Designing a nanobody against a Lon proteolytic domain

The target, taken from a eukaryotic Lon proteolytic domain-containing protein: MGLSRPVKPDLAMTGELSLTGKVLPVGGIKEKTIAARRSGVTTLVLPFGNQKDFEELPDYLKQGLDVHFASVYDDVYKVALDY

The starting nanobody: EVQLVESGGGLVQAGESLRLSCAASGSIFNYLLLGWYRQPPGKQREGVAAIFPESDPRYAESVKGRFAISKANAKNTVYLQMNSLRPEDTAVYYCKVIGLVGSYWGQGTQVTVSS

Computed backbone of the complex, before any changes:
């Protein structure tokens, strides 16, 4: 992959986005993870406040995903732009 | 289900400007992040600019101050204004939309900047 900044393939994200630039937790992490996997997503950005919800999922749902936890918009931008 | 078509590329001289457009066939309101990426000749695709719907955009360091991403929701279109173009900006430019069920890429538009 790339000579400088590889683009993250099949990236998806969820979270509640605040006007102050925060990425807030949401419900339904299991269902959202299943939906992302069915769509062929390999990289998933989740709210930091949902870290426990994701880590408590069965291993078969977590395997093969490159998961990033974000608290603020800049955390998401870094994954999307690969900084 | 969502198709993205880039346009506005071409051949320009260094120092000139171009404006790229990305027209979406579906609603871009269903996506959380909109972005522009580029693939220089013989290199991997790299991020250029991205924007949340209600936030200030972010840019790759190499284009800050020269490029501006924007959107027109009524036209279902994302733009990239590219000013003060340099030969190293030569690349195929792609738009991308990112949401829960993955992301969608456009087909790309060639930008060539000669010295």
């Amino acid at each position: 992959m790339g000579l400088s900044r590889p683009v993250k393939p099949d990236l998806a994200m969820t979270g509640e986005l605040s006007l102050t630039g925060k990425v807030l937790p949401v419900g339904g992490i299991k269902e959202k993870t299943i939906a992302a996997r069915r769509s062929g997503v390999t990289t998933l950005v989740l709210p930091f406040g949902n870290q426990k919800d994701f880590e408590e999922l069965p291993d078969y749902l977590k395997q093969g995903l490159d998961v990033h936890f974000a608290s603020v918009y800049d955390d998401v931008y870094k994954v999307a732009l690969d900084y | 289900e969502v198709q993205l078509v880039e346009s506005g590329g071409g051949l320009v001289q260094a120092g000139e400007s171009l404006r790229l457009s990305c027209a979406a066939s579906g609603s871009i309101f269903n996506y959380l992040l909109l972005g522009w990426y580029r693939q220089p000749p013989g290199k991997q695709r790299e991020g250029v600019a991205a924007i949340f719907p209600e936030s200030d955009p972010r840019y790759a360091e190499s284009v800050k101050g020269r490029f501006a991403i924007s959107k027109a929701n009524a036209k279902n279109t994302v733009y990239l204004q590219m000013n003060s173009l340099r030969p190293e900006d030569t690349a195929v430019y792609y738009c991308k939309v990112i949401g829960l069920v993955g992301s969608y890429w456009g087909q790309g538009t060639q930008v060539t900047v000669s010295s």

The site combined a strand and loop stretch of the target, around Leu11 to Leu17, with helical surfaces carrying Lys32 and Tyr73 to Leu81. At the start, the binder's CDR3 lay along target Leu11 to Met13 and reached Lys32, while CDR1 touched Met13, Thr14 and Leu17. CDR2 covered the area around target Tyr73 and Tyr77, with binder Arg58 forming a salt bridge to target Asp74.

All structures and binding outcomes here were computed, and none was measured. Residues are numbered sequentially along each chain, without an antibody numbering scheme, and every swap was in the binder.

1. The first design swapped Leu100 to Asp and Gly102 to Glu, both in CDR3. Its predicted binding far surpassed that of the starting nanobody. Leu100 had simply rested against target Lys32, whereas Asp100 formed a salt bridge with it and a hydrogen bond to target Thr14. A carboxylate suits a spot beside an amine and a hydroxyl, so Asp100 was the likelier contributor, though the swaps came together; Glu102 only grazed target Ala12. The backbone hydrogen bond to target Met13 also passed from binder Gly99 to Val101, and binder Lys96 gained one to the backbone of target Leu11. Both swaps were carried forward.

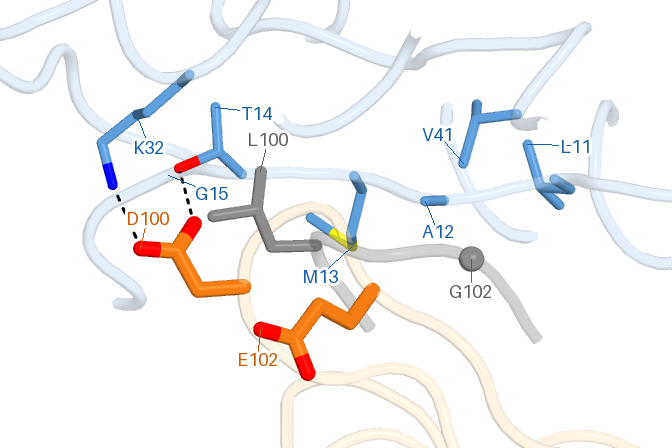
Leu100 to Asp and Gly102 to Glu near target Ala12, Thr14 and Lys32, with old side chains in gray, new ones in orange and target residues in blue. Here and below, any dashes link polar atoms that lie close in one sampled model; the text counts only contacts that most of the models share.

2. With Phe29 to Ser in CDR1 and Phe52 to Val in CDR2, binding was predicted to improve on the best design so far. Position 29 had no lasting target contact in either form. The smaller Val52 gave up the ring's contacts with target Met13, Leu17 and Val76, but kept Tyr73 and Tyr77. Meanwhile, binder Ser55 gained a hydrogen bond to target Tyr77, and binder Leu33 and Ile98 reached target Ala80 and Met13, respectively. Removing the ring may have let the neighbours settle, but neither swap could be credited alone. Both were kept.

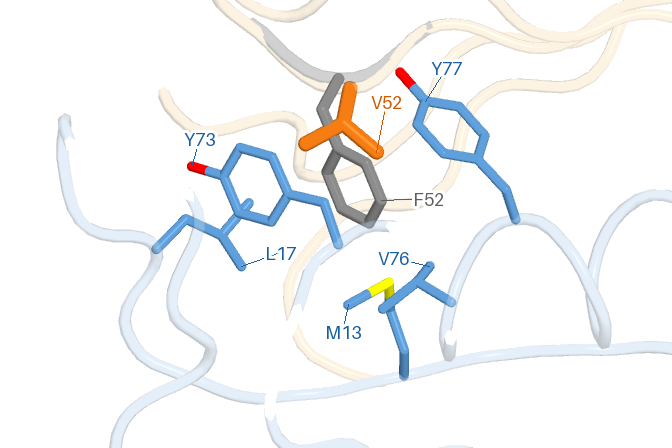
Phe52 to Val among target Met13, Leu17, Tyr73, Val76 and Tyr77.

3. In the presence of Val52 to Met, at the same CDR2 position, modelled binding appeared enhanced. Met52 retained target Tyr73 and Tyr77 and regained Leu17 and Val76. Next door, binder Pro53 came against target Leu17 and made a backbone hydrogen bond to Tyr73. Methionine is long, unbranched and flexible, and probably filled this hydrophobic patch more completely than valine. This became the best design so far.

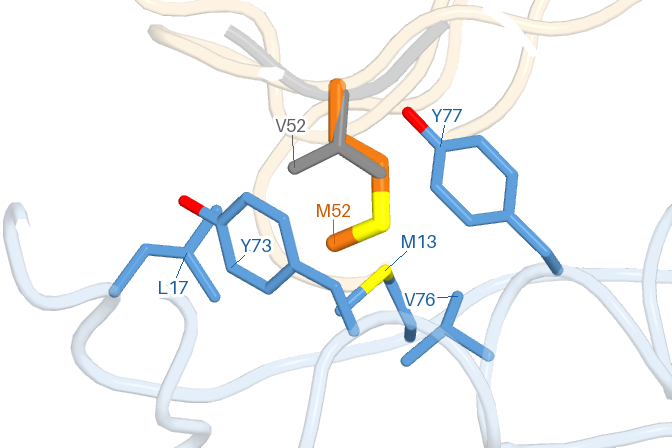
Val52 to Met among target Leu17, Tyr73, Val76 and Tyr77.

4. Gly99 to Ala and Asp100 to Leu were assessed together in CDR3, and predicted binding was far weaker than that of the best design so far. Leu100 could make neither the salt bridge to target Lys32 nor the hydrogen bond to Thr14, and only brushed Met13 and Thr14. Ala99 lost the glycine's faint contact with target Met13. The missing polar bonds were the more plausible cause, and both swaps were dropped.

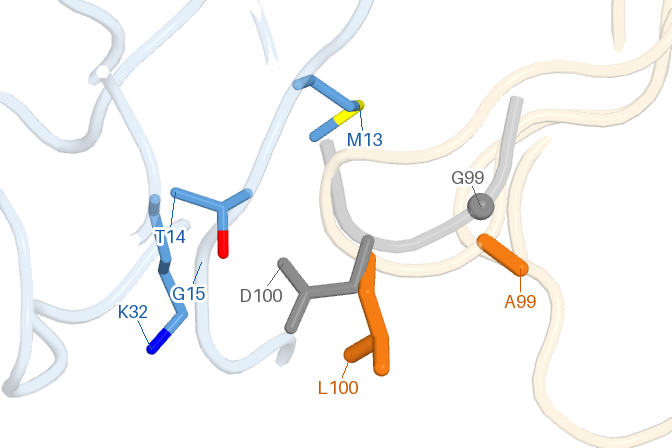
Gly99 to Ala and Asp100 to Leu beside target Met13, Thr14 and Lys32.

5. Binding by the Asp100 to Ser design was computed to trail far behind the best design so far. Ser100 lay against target Thr14 and made a backbone hydrogen bond with Met13, as did binder Gly99, while binder Val101 lost its own. The salt bridge to target Lys32 and the hydrogen bond to Thr14 were gone. This single swap showed that a small polar side chain was not enough, probably because it lacked the charge. Asp100 stayed.

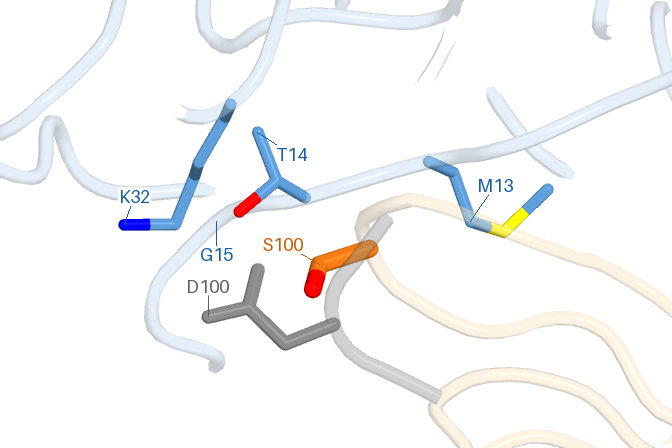
Asp100 to Ser beside target Met13, Thr14 and Lys32.

6. With Tyr59 to Val in CDR2 and Gly99 to Tyr in CDR3, predicted binding was essentially untouched. Position 59 only skimmed target Leu81 before and after, and position 99 did the same at target Met13. Binder Tyr37 and Ile98 lost nonpolar contacts with target Ala80 and Met13, respectively, at no evident cost. Such large changes in size were probably tolerated because both side chains lay at the margin. Neither swap was adopted.

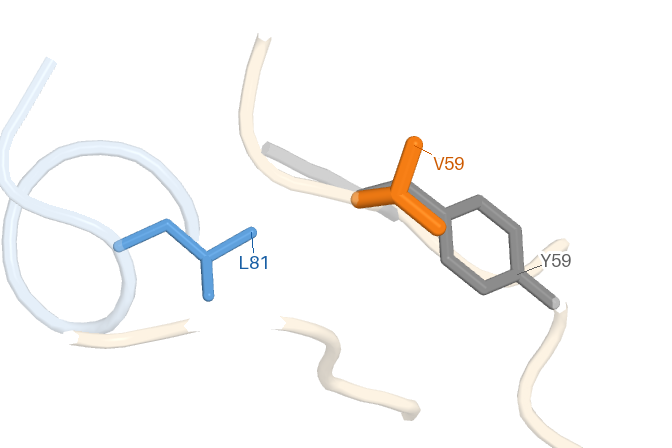
Tyr59 to Val near target Leu81.

7. In the presence of Asp100 to Thr, modelled binding appeared greatly diminished. Thr100 leaned on target Thr14 but reproduced neither the hydrogen bond to it nor the salt bridge to Lys32. The backbone bond to target Met13 moved from binder Val101 back to Gly99, and binder Leu32 lost target Thr14 and Leu17. As with serine, a neutral hydroxyl seemed a poor substitute for a carboxylate, and the swap was discarded.

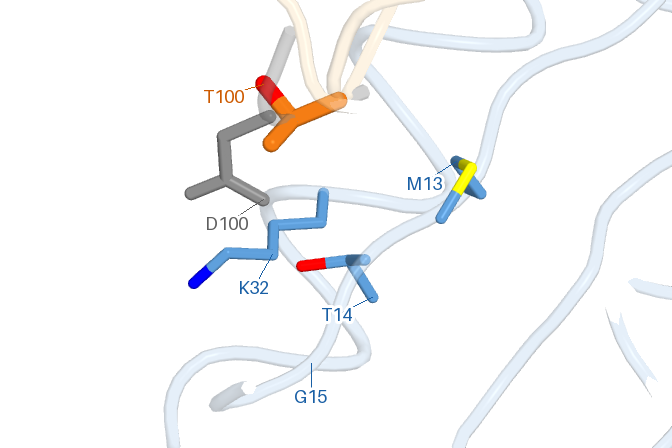
Asp100 to Thr beside target Met13, Thr14 and Lys32.

8. The Pro53 to Ile swap in CDR2 gave predicted binding on par with the best design so far. Ile53 kept the nonpolar contact with target Leu17 but lost the backbone hydrogen bond to Tyr73. Elsewhere, binder Met52 reached target Met13 and binder Trp105 hydrogen bonded to target Asp10, while binder Leu32 lost target Thr14. Gains and losses may have balanced, so proline did not seem essential, although it was retained.

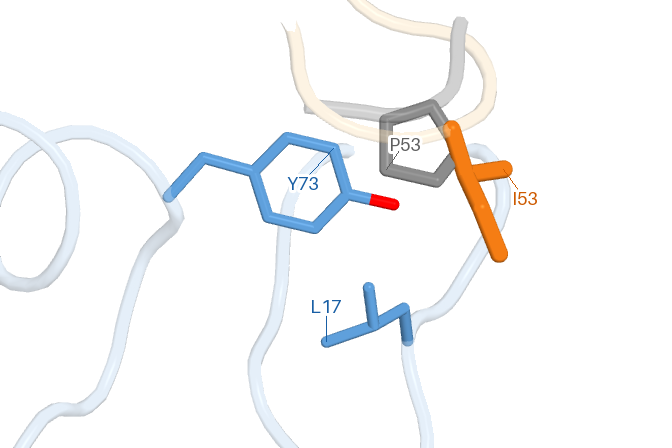
Pro53 to Ile near target Leu17 and Tyr73.

9. For Pro57 to Glu with Tyr59 to Gln, both in CDR2, computed binding resembled that of the best design so far. Pro57 had only grazed target Tyr77, and Glu57 found no stable partner. Gln59 was as marginal to target Leu81 as the tyrosine had been. Polar groups presumably offered little where there was so little to engage, and neither swap was kept.

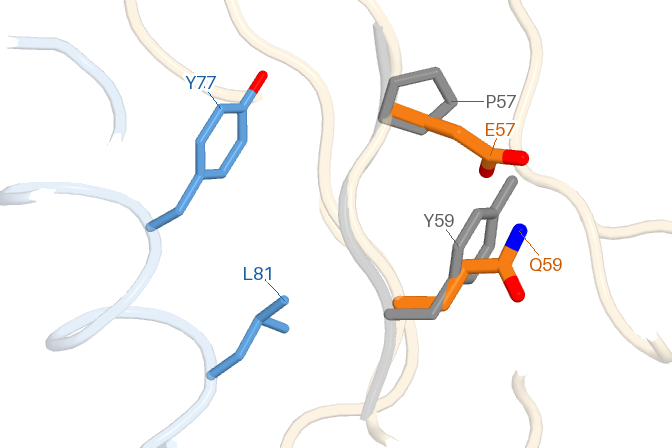
Pro57 to Glu and Tyr59 to Gln near target Tyr77 and Leu81.

10. With Pro53 to Met in CDR2 and Val101 to Gln in CDR3, binding was predicted to be compromised. Met53 still touched target Leu17 but lost the backbone hydrogen bond to Tyr73. Gln101 kept the backbone bond to target Met13 and the contact with Lys32, but lost Thr14, as did binder Leu32. Ile53 had made similar changes without penalty, so suspicion fell on replacing the compact, nonpolar valine, though that was not isolated. Both swaps were dropped.

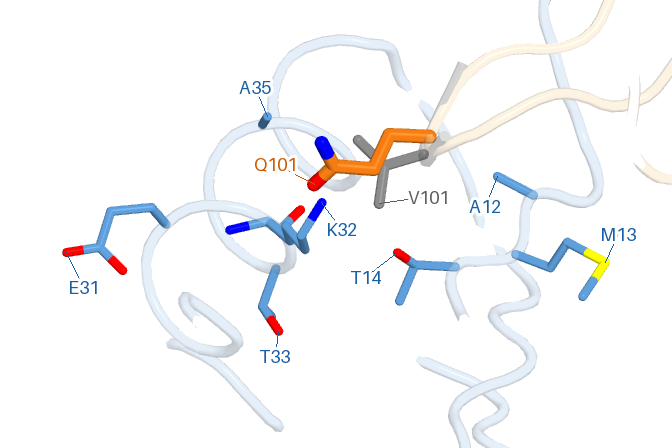
Val101 to Gln near target Met13, Thr14 and Lys32.

11. In the presence of Gly99 to Ser in CDR3, modelled binding appeared unaffected. Serine, like glycine, had only slight contact with target Met13, and binder Met52 picked up a contact with that residue to no clear benefit. Together with the tyrosine result, this suggested that position 99 was permissive. Gly99 remained.

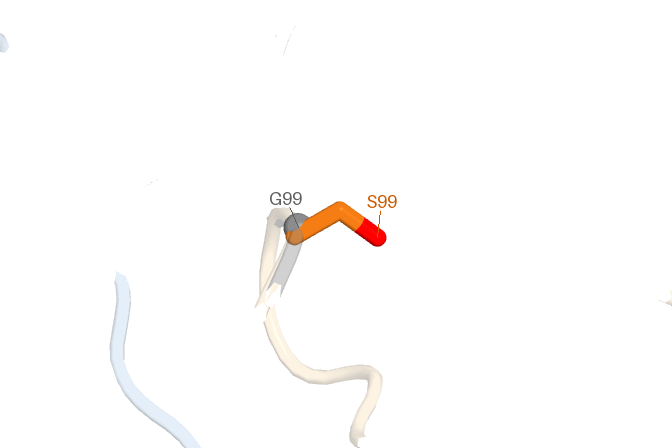
A close view of Gly99 to Ser, with no target residue near enough to be drawn.

12. Met52 to Ser in CDR2 was combined with Ser103 to Asp in CDR3, and predicted binding was far weaker than that of the best design so far. The complex could not be modelled reliably, so no new contacts could be read. Met52 had covered target Leu17, Tyr73, Val76 and Tyr77, a patch that a short polar serine would be expected to fill poorly. Ser103 had hydrogen bonded to the backbone of target Leu11, where a carboxylate might be unwelcome. Either swap could have been responsible, and neither was kept.

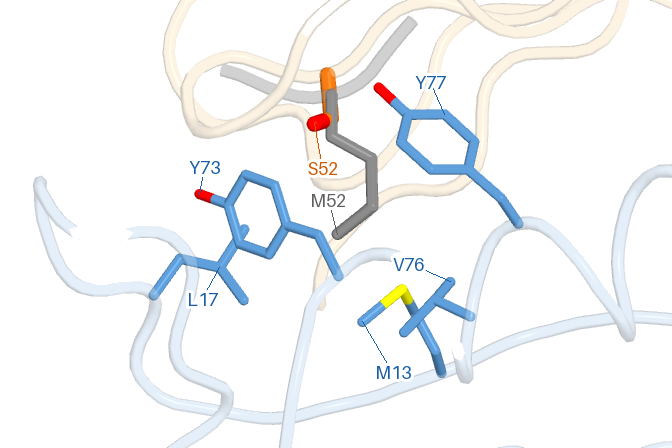
Met52 to Ser, laid onto the earlier design's pose, among target Leu17, Tyr73, Val76 and Tyr77.

13. With Leu32 to Met in CDR1 and Ile51 to Pro in CDR2, computed binding fell far short of the best design so far. The binder shifted on the target. Its Met32 kept target Met13 but lost Thr14 and Leu17, and its Met52 left target Leu17 and Val76 while gaining Asp74. Position 51 hardly met the target in either form, but proline restricts the backbone and may have distorted the start of CDR2. The two effects could not be separated, and both swaps were discarded.

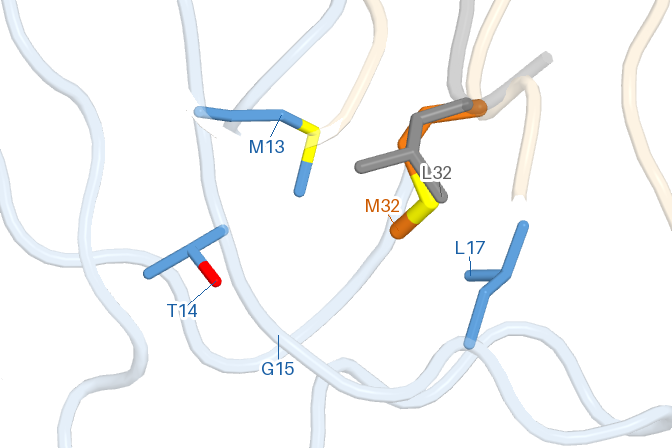
Leu32 to Met near target Met13, Thr14 and Leu17.

14. With Leu32 to Phe in CDR1 and Val101 to Gly in CDR3, predicted binding suffered. Binder Phe32 preserved the leucine's contacts with target Met13, Thr14 and Leu17. Gly101 kept the backbone hydrogen bond to target Met13 but had no side chain to set against Thr14 and Lys32, and binder Ile98 lost target Met13. As with glutamine, this hinted that valine contributed more than its backbone, although a poor fit by the phenyl ring remained possible. Neither swap was carried forward.

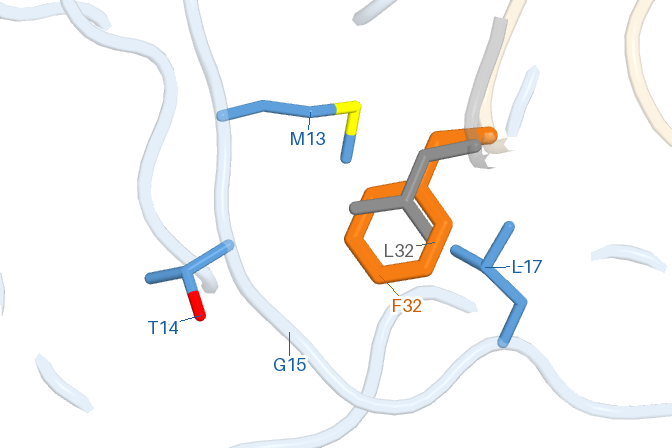
Leu32 to Phe near target Met13, Thr14 and Leu17.

15. In the presence of Asp56 to Gly in CDR2 and Asp100 to Leu in CDR3, modelled binding appeared sharply diminished. Gly56 kept the hydrogen bond to target Tyr77, which used the binder's backbone. Leu100 touched target Thr14 but again forfeited the hydrogen bond to it and the salt bridge to Lys32. Given the single swaps at position 100, that loss could probably explain the result by itself. Both aspartates stayed.

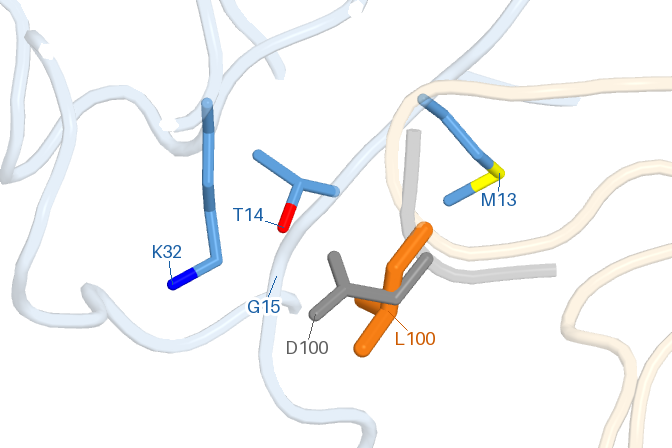
Asp100 to Leu beside target Met13, Thr14 and Lys32.

16. Leu32 to Lys in CDR1 and Ser103 to Gly in CDR3 were assessed together, and predicted binding was weaker than that of the best design so far. The binder's new lysine kept target Met13 and Leu17 and hydrogen bonded to the backbone of Gly15, but lost Thr14. Gly103 lost the hydrogen bond to the backbone of target Leu11, and the backbone bond to target Met13 slipped from binder Val101 to Gly99. Both a charge beside nonpolar residues and a looser CDR3 were plausible costs. The swaps were dropped.

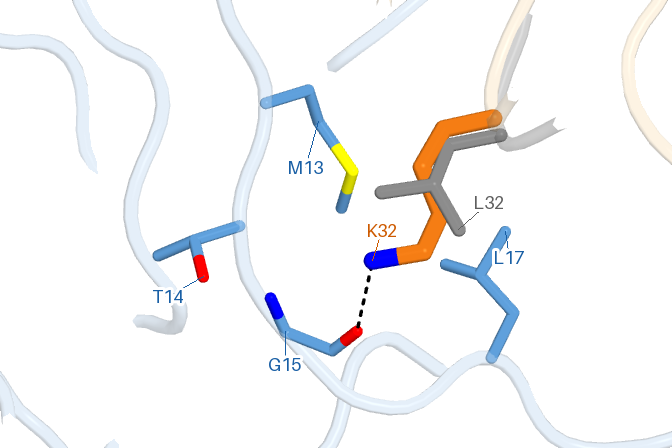
Leu32 to Lys near target Met13, Thr14, Gly15 and Leu17.

17. Binding by the Asp100 to Tyr design was computed to lag far behind the best design so far. Tyr100 lay against target Thr14 and Lys32 and even hydrogen bonded to the lysine, but the salt bridge and the hydrogen bond to Thr14 disappeared. Binder Val101 traded target Thr14 for Ala36. Reaching the lysine with a neutral group apparently could not replace pairing with its charge, and Asp100 was retained.

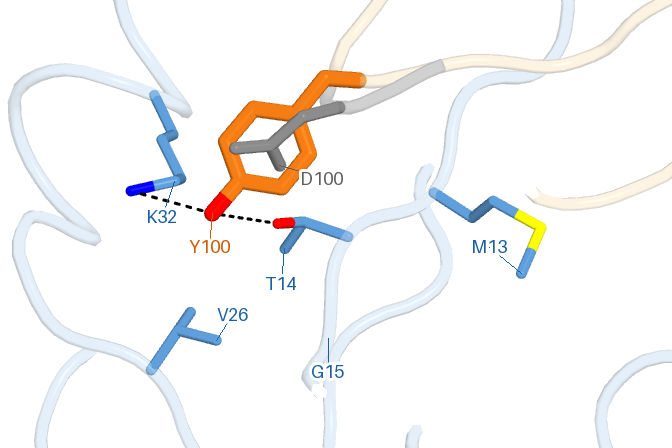
Asp100 to Tyr beside target Thr14 and Lys32.

The best design overall came from the third round and carried Phe29 to Ser, Phe52 to Met, Leu100 to Asp and Gly102 to Glu. Its interface was modelled with confidence, and its predicted binding was far better than at the start.

The final sequence: EVQLVESGGGLVQAGESLRLSCAASGSISNYLLLGWYRQPPGKQREGVAAIMPESDPRYAESVKGRFAISKANAKNTVYLQMNSLRPEDTAVYYCKVIGDVESYWGQGTQVTVSS

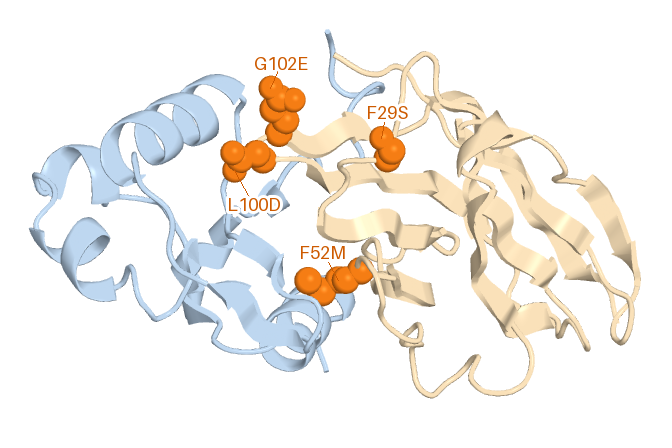
The whole final complex, with the target in pale blue, the binder in pale orange and side chains that differ from the start as orange spheres.

For this target, the predictions most clearly favor aspartate at binder position 100, pairing with target Lys32 and hydrogen bonding to Thr14. Every design that replaced it with a neutral residue, whether small, aliphatic or aromatic, fared far worse. They also favor a long, flexible hydrophobic side chain at binder position 52, where methionine covered target Leu17, Tyr73, Val76 and Tyr77 and outperformed valine.

More tentatively, since the evidence came from paired swaps, they favor keeping binder Leu32 against target Met13, Thr14 and Leu17, binder Val101 against target Thr14 and Lys32, and binder Ser103 bonded to the backbone of target Leu11. The salt bridge from binder Arg58 to target Asp74 and the contacts of binder Ile98 with target Leu11 to Met13 also formed part of the interface, but those positions were never varied. Binder positions 57, 59 and 99 tolerated change without gain, as did 53 with isoleucine. The predictions argue above all against removing the charge at 100 and, less certainly, against serine at 52, aspartate at 103 or proline at 51.